# Shaping a helical minibinder against a DUF2288 protein

The target was a DUF2288 domain-containing protein from Chromatiaceae: MTQQDPAVVDGTPLEQDDALLRAKLNQETARAPWSSLQRFFAQGKVIRVAAGLDLIETALRIARDDTAALGAAIEAGEVGPIPDAEARDWFAREAEVWALVIAPWVLVQEAGCTSGSTPTPAHG

The starting design was a 65-residue minibinder: MRSVIEFFEGFEEKVRPLYEQFSEEIEEVERRGDEEGKKRIIEKYIKKYAAAFEEHREEWRRENA

The two are predicted to dock like this:
């Protein structure tokens, strides 16, 4: 009786408590090399989340089939299959991504977008 | 109106033929140990998947407009 009876589904506060669900999804999010996800990409199971969006919030909305909240992002190409230029870039540099499973899909968002933790050349 | 789940399920169906073709081509180059061939196959299919995505997103937009 853990999260089921006090937690979610049949009206318990924990199923409806976004803070607990976010913590769970955050704990399940892993950093992985993009190359390790090639099979999921080929199967059409990868959902890319644009760098400006919150990965965990997007995962919550997908898990809840929240079409009203995600429709504009899908139409804009911010959530969905990975765009051509991004896929080429990720494969070429063997980018790392944050990966989070919302079965049967794998949500991914580019990791290492911070400018301060990796030596940056003086130019490109 | 198509839901978000239906959008992603529909994309999987749209790319199934591409996945089958990709799997066959990748197996062949891996069997030969052809690493440059593997990169070319991956780049070829990235383009095909991107085209499938653009079509799928356009259909989604029309159905949900």
């Amino acid at each position: 009786m853990t999260q089921q009876d006090p937690a979610v589904v049949d009206g318990t506060p924990l199923e409806q408590d976004d803070a607990l669900l976010r913590a769970k999804l955050n704990q399940e999010t892993a950093r992985a090399p993009w190359s390790s996800l090639q099979r999921f990409f080929a199967q059409g199971k990868v959902i890319r989340v644009a760098a400006g969006l919150d990965l965990i919030e997007t995962a919550l909305r997908i898990a809840r089939d929240d079409t009203a909240a995600l429709g504009a992002a899908i139409e804009a190409g911010e959530v969905g299959p990975i765009p051509d230029a991004e896929a080429r870039d990720w494969f070429a540099r063997e980018a790392e991504v944050w990966a989070l499973v919302i079965a049967p899909w794998v949500l991914v968002q580019e990791a290492g977008c911070t400018s301060g933790s990796t030596p940056t050349p003086a130019h490109g | 109106m198509r839901s978000v789940i239906e959008f992603f399920e529909g994309f999987e169906e749209k790319v199934r033929p591409l996945y089958e073709q990709f799997s066959e081509e990748i197996e062949e180059v891996e069997r030969r140990g052809d690493e440059e061939g593997k990169k070319r196959i991956i780049e070829k299919y990235i383009k095909k998947y991107a085209a499938a995505f653009e079509e799928h997103r356009e259909e989604w937009r029309r159905e949900n407009a």

The binder laid two helices across the site. The first met a largely hydrophobic surface that included target Ile47, Ile74, Pro81 and Trp105. The second ran from target Phe91 and Phe41, past the charged Asp84 and Arg88, to Glu75.

All structures and outcomes here were computed, so the rankings reflect predictions and not measured affinities. Each trial mutated the best design so far, called the reference, and only mutations that improved on it were carried forward.

## Trial 1: R57S

Binder Arg57, in the second helix, lay against target Ile74 and Glu75 and hydrogen-bonded to the Glu75 backbone. With serine in its place, predicted affinity fell. The new side chain made no lasting contact, probably because it was too short to reach.

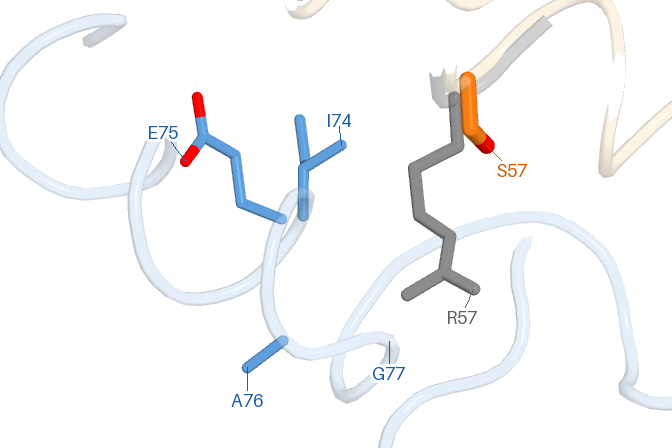
R57S, with the old side chain in gray, the new one in orange and target Ile74, Glu75 and Gly77 in blue. These views use one predicted model apiece and draw its polar contacts as dashes; some don't hold up in repeat predictions, and the text doesn't count them.

## Trial 2: E43Y, K47Y, F53W

In the binder's second helix, Glu43 and Lys47 grazed target Arg88, while Phe53 rested on target Pro81. The triple mutant ranked about level with the reference. Binder Tyr43 reached target Arg88 and Phe91, and Trp53 added target Gly80, but the extra aromatic contact brought no net gain.

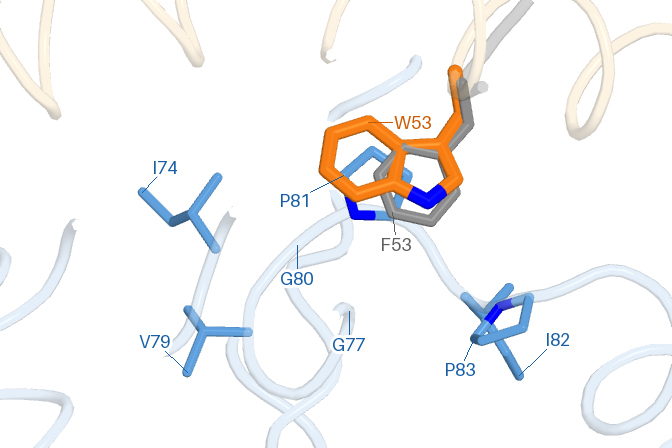
F53W beside target Gly80, Pro81 and Ile82.

## Trial 3: I42V

Binder Ile42, in the second helix, touched target Phe91. Shortening it to valine left predicted affinity essentially unchanged. Valine met the same ring, suggesting that isoleucine's extra carbon was dispensable.

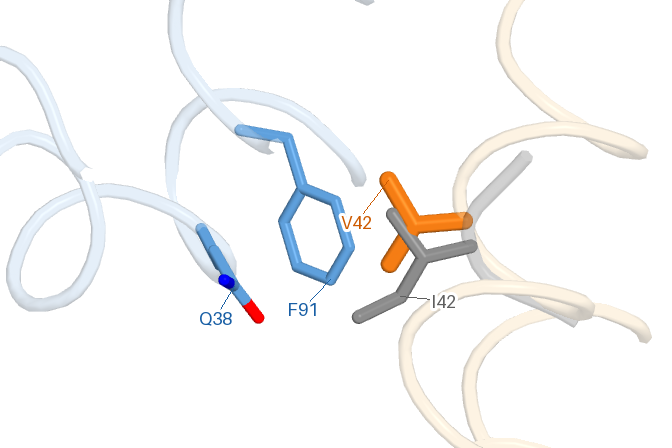
I42V with target Gln38 and Phe91.

## Trial 4: S3H, I46F, R57K

Ser3, in the binder's opening loop, hydrogen-bonded to target Asp65. Binder Ile46 sat among target Phe41, Asp84, Ala87, Arg88 and Phe91, and binder Arg57 held the target Glu75 backbone. The variant ranked lower. His3 kept its hydrogen bond, but Phe46 lost target Asp84 and Lys57 disengaged. Either the rigid ring or the missing arginine could have been responsible.

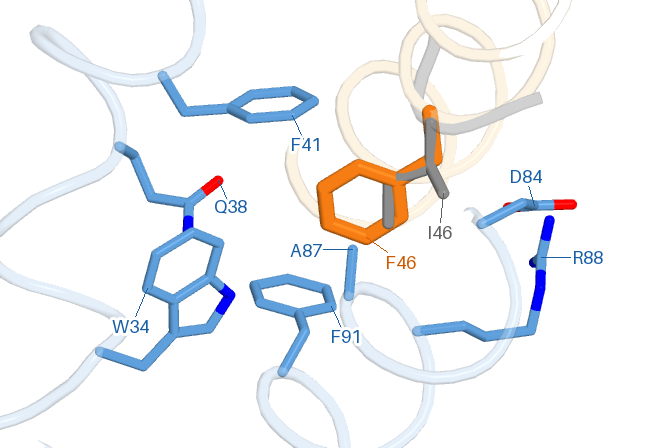
I46F among target Phe41, Asp84, Ala87, Arg88 and Phe91.

## Trial 5: E12M

From the first helix, binder Glu12 touched target Lys45 and hydrogen-bonded to target Trp105. Methionine made no appreciable difference to the ranking. It lay against target Gly44, Lys45, Pro104 and Trp105, perhaps making up in packing for the lost bond.

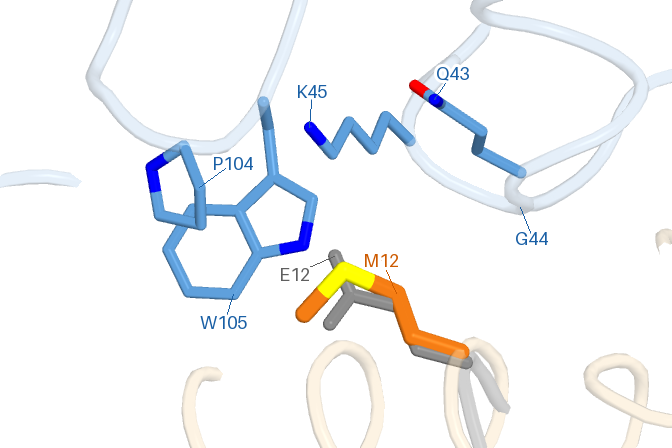
E12M near target Gly44, Lys45, Pro104 and Trp105.

## Trial 6: I46R, A50N, W60D

Along the binder's second helix, Ile46 occupied the patch around target Phe41, Ala50 touched target Asp84, and Trp60 covered target Thr67 and Ile74. Together, the mutations lowered predicted affinity. Arg46 formed a salt bridge and Asn50 a hydrogen bond with target Asp84, but Arg46 also approached the positive target Arg88, and Asp60 lost hold. Repulsion and lost hydrophobic packing plausibly outweighed the new bonds.

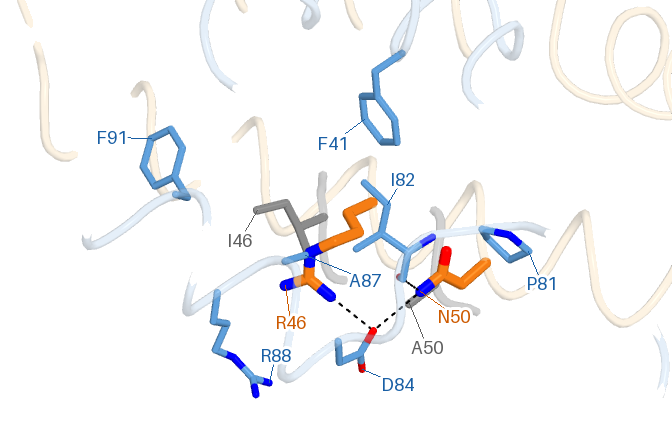
I46R and A50N with target Phe41, Asp84 and Arg88.

## Trial 7: F53R

Binder Phe53 rested on target Pro81. With arginine there, predicted affinity rose, and this design became the reference. Arg53 kept the proline contact, added target Pro83 and hydrogen-bonded to the backbones of target Gly77 and Pro81. Arginine probably suited this loop because its long stem could pack while its tip reached exposed carbonyls. Nearby, binder Arg61 gained a salt bridge to target Glu75.

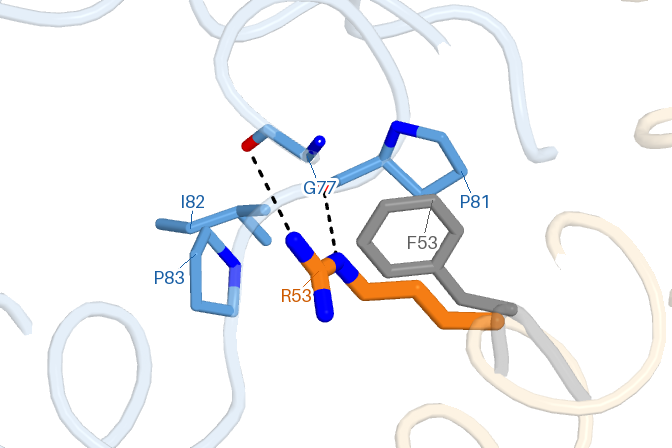
F53R with target Gly77, Pro81, Ile82 and Pro83.

## Trial 8: I5V, E12R, Y49N

Binder Ile5 and Glu12 both contacted target Trp105, while binder Tyr49 lay on target Phe41 and bonded to the target Ala42 backbone. The ranking hardly moved. Val5 lost the tryptophan and Asn49 made only glancing contact, whereas Arg12 lay along target Gly44, Pro104 and Trp105. Gains and losses may have cancelled.

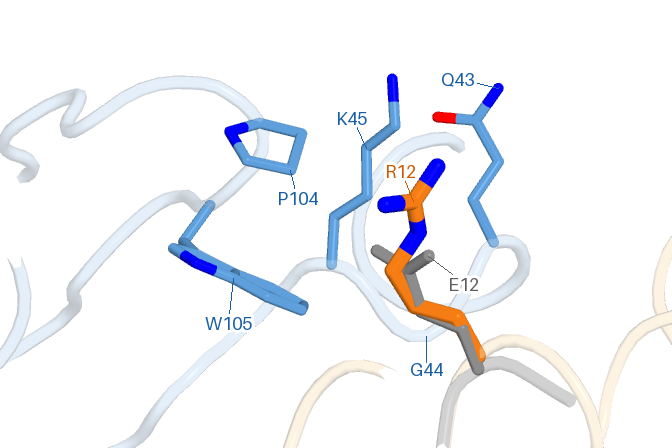
E12R near target Gly44, Lys45, Pro104 and Trp105.

## Trial 9: F7R

Phe7, in the binder's first helix, spanned target Ile74 and Pro81. Predicted affinity fell sharply on its replacement by arginine. The variant could not be placed reliably on the target, so its contacts were unknown. A likely cause was the cost of burying a charge where an aromatic ring had covered nonpolar side chains.

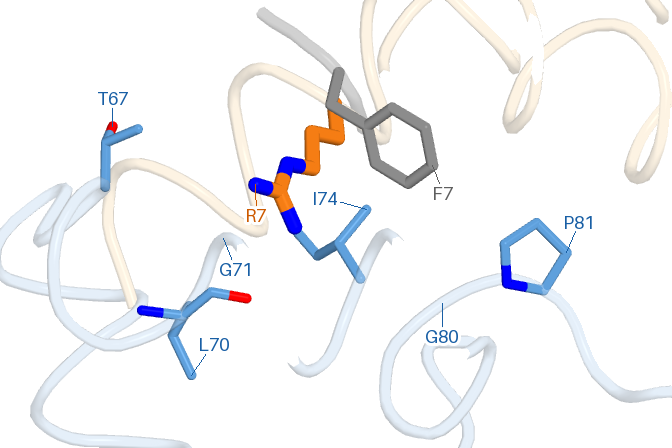
F7R, overlaid on the reference pose, with target Leu70, Ile74 and Pro81.

## Trial 10: E12M

Binder Glu12 still contacted target Lys45 and Trp105 when methionine was tried again, now alongside binder Arg53. This time the design ranked lower. Met12 touched only target Pro104 and Trp105, and packing elsewhere on target Ala42, Ala87 and Phe91 thinned. The binder may have settled differently, a reminder that a mutation neutral in one background need not be neutral in another.

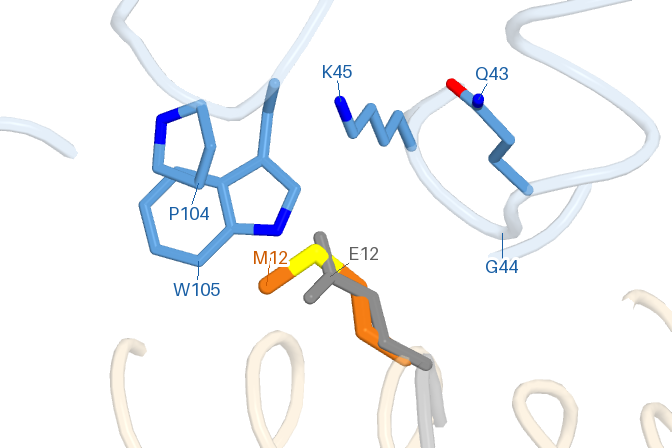
E12M with target Lys45, Pro104 and Trp105.

## Trial 11: F8L, Y45H, K47D

Binder Phe8, in the first helix, sat against target Ile47, Ile62 and Trp105. In the second helix, Tyr45 had no stable partner and Lys47 brushed target Arg88. The variant ranked higher and became the reference, carrying all three mutations forward.

Leu8 retained target Ile47 and Trp105, His45 met target Phe41 and Ala42, and Asp47 formed a salt bridge with target Arg88. Binder Tyr49 also moved its hydrogen bond to the backbone of target Ile82. Exchanging a like charge for an opposite one offered a plausible explanation, but none of these mutations was tested alone.

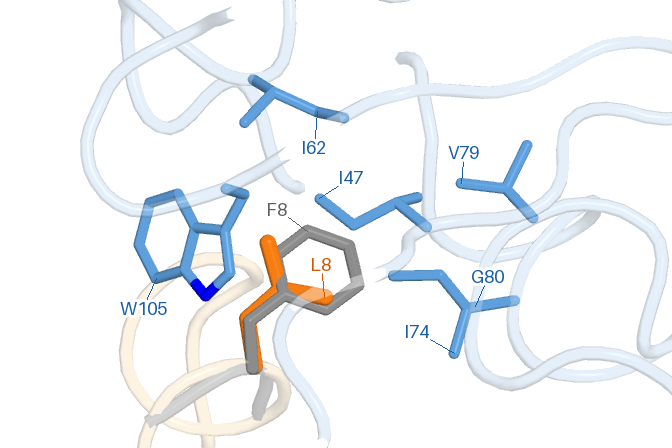
F8L among target Ile47, Ile62 and Trp105.

## Trial 12: E25D, A51V, E54R

Binder Glu25 in the first helix, and Ala51 and Glu54 in the second, had no persistent contact with the target. Predicted affinity stayed about the same. Their replacements made none either, as expected of positions outside the interface.

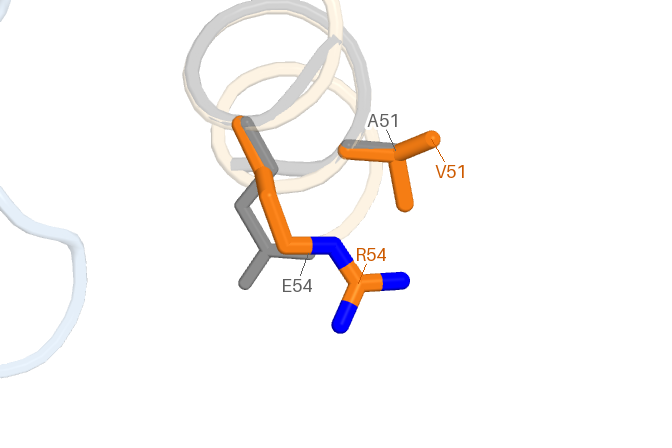
E54R and A51V, with no target residue near enough to be drawn.

## Trial 13: Y49W

Binder Tyr49 now nestled against target Phe41, Pro81 and Ile82, bonding to the Ile82 backbone. Tryptophan ranked lower. It preserved those interactions and added target Gly44, so the local contacts did not explain the decline.

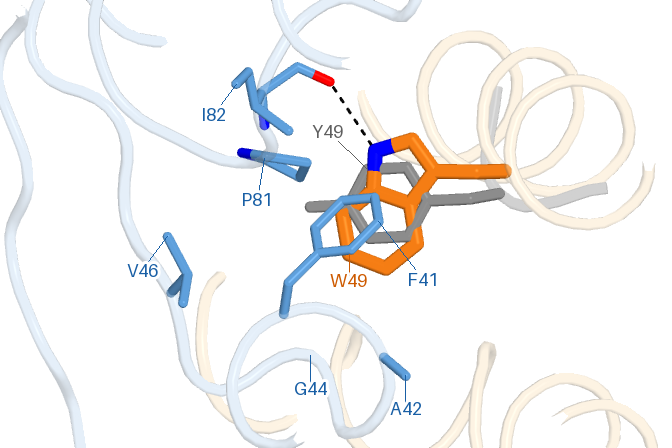
Y49W among target Phe41, Gly44, Pro81 and Ile82.

## Trial 14: I42V, H45F, R57I

On the binder, Ile42 touched target Phe91, His45 met target Phe41 and Ala42, and Arg57 bonded to the target Glu75 backbone. No clear change in rank followed. Val42 and Phe45 kept the same partners, while Ile57 only skimmed the surface. Losing Arg57 seemed more tolerable than in trial 1, perhaps because binder Arg61 now held target Glu75 or because the accompanying mutations compensated.

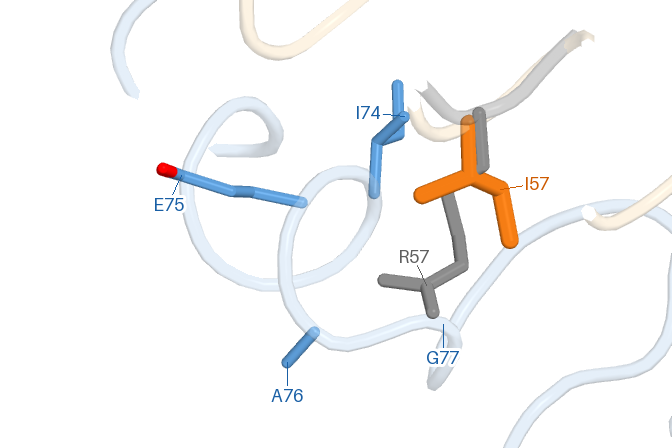
R57I beside target Ile74, Glu75 and Gly77.

## Trial 15: V15D

Binder Val15, in the first helix, made only light contact with target Ala42, Gln43 and Gly44. Aspartate brought a large fall in predicted affinity. It met target Gly44, while binder Phe7 lost target Pro81 and binder Phe11 lost target Gly44. A carboxylate partly shielded from water, with no positive partner, may have unsettled the neighbouring packing.

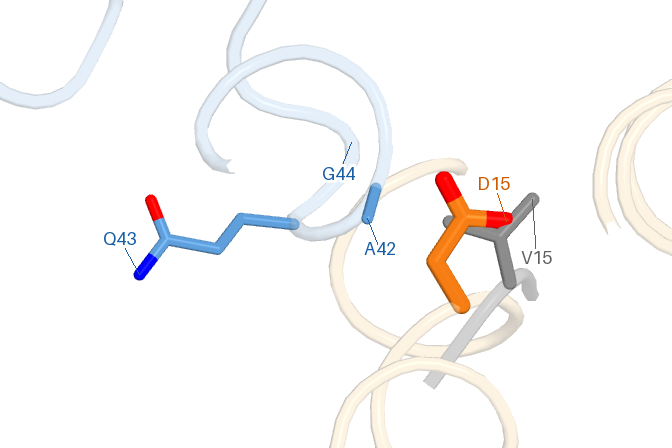
V15D with target Ala42, Gln43 and Gly44.

## Trial 16: V4Y, F7K, R53Y

Binder Val4 touched target Leu70 and Ile74 and bonded through its backbone to target Asp65 and Thr67. Binder Phe7 covered target Ile74 and Pro81, and binder Arg53 bonded to the adjoining target loop. This variant ranked far lower. Tyr4 gained a bond to the target Val79 backbone but lost the one to Asp65, Lys7 found no steady partner, and Tyr53 kept only the proline contact. The result echoed the charge placed at position 7 in trial 9, although any of the mutations could have contributed.

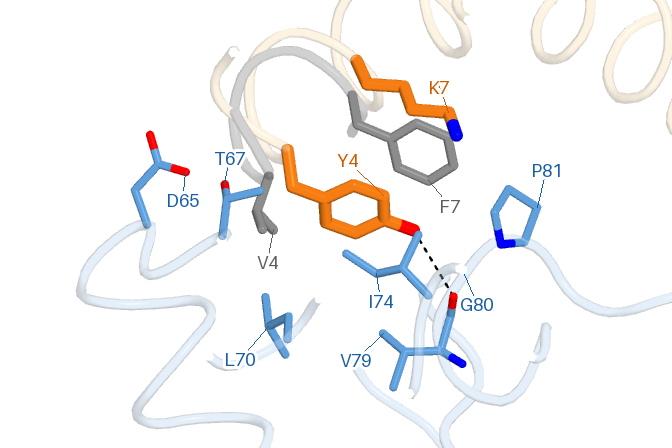
V4Y and F7K with target Asp65, Thr67, Ile74, Val79 and Pro81.

## The final design and the target's preferences

The best design came from trial 11. It carried F8L, Y45H, K47D and F53R, ranked far higher than the start and had a confidently predicted interface.

Its sequence was: MRSVIEFLEGFEEKVRPLYEQFSEEIEEVERRGDEEGKKRIIEKHIDKYAAAREEHREEWRRENA

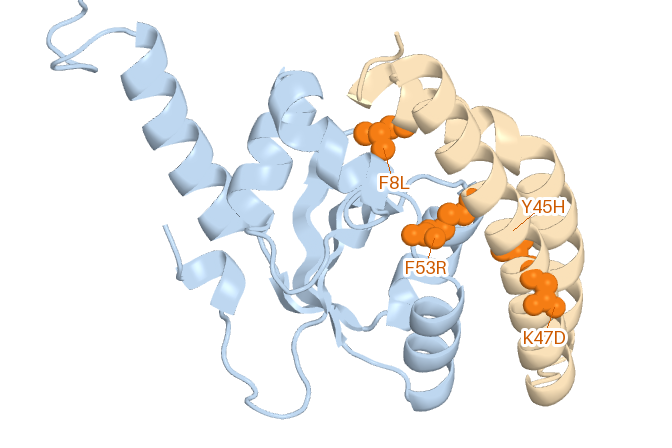
The final complex, with the target in pale blue, the binder in pale orange and the side chains that differ from the start as orange spheres.

On the binder's first helix, the predictions favored hydrophobic side chains at positions 4, 5, 7, 8 and 11, covering the surface around target Ile47, Ile74, Pro81 and Trp105. Backbone hydrogen bonds to target Asp65 and Thr67 anchored the start of that helix. Binder Phe7 and Val15 were especially sensitive to replacement by a charged residue, even though Val15 made little contact.

On the second helix, the clearest preference was for arginine at 53, reaching the backbone around target Pro81. The favored design also had isoleucine at 46 and tyrosine at 49 against target Phe41, and tryptophan at 60 over target Ile74. Histidine at 45 and aspartate at 47, the latter facing target Arg88, were supported only as a set with leucine at 8. Position 42 accepted isoleucine or valine.

The predictions argued against charge at binder positions 7 and 15, tryptophan at 49, serine at 57, and methionine at 12 alongside Arg53. Less certainly, since they came only in combinations, phenylalanine or arginine at 46 and aspartate at 60 were also disfavored.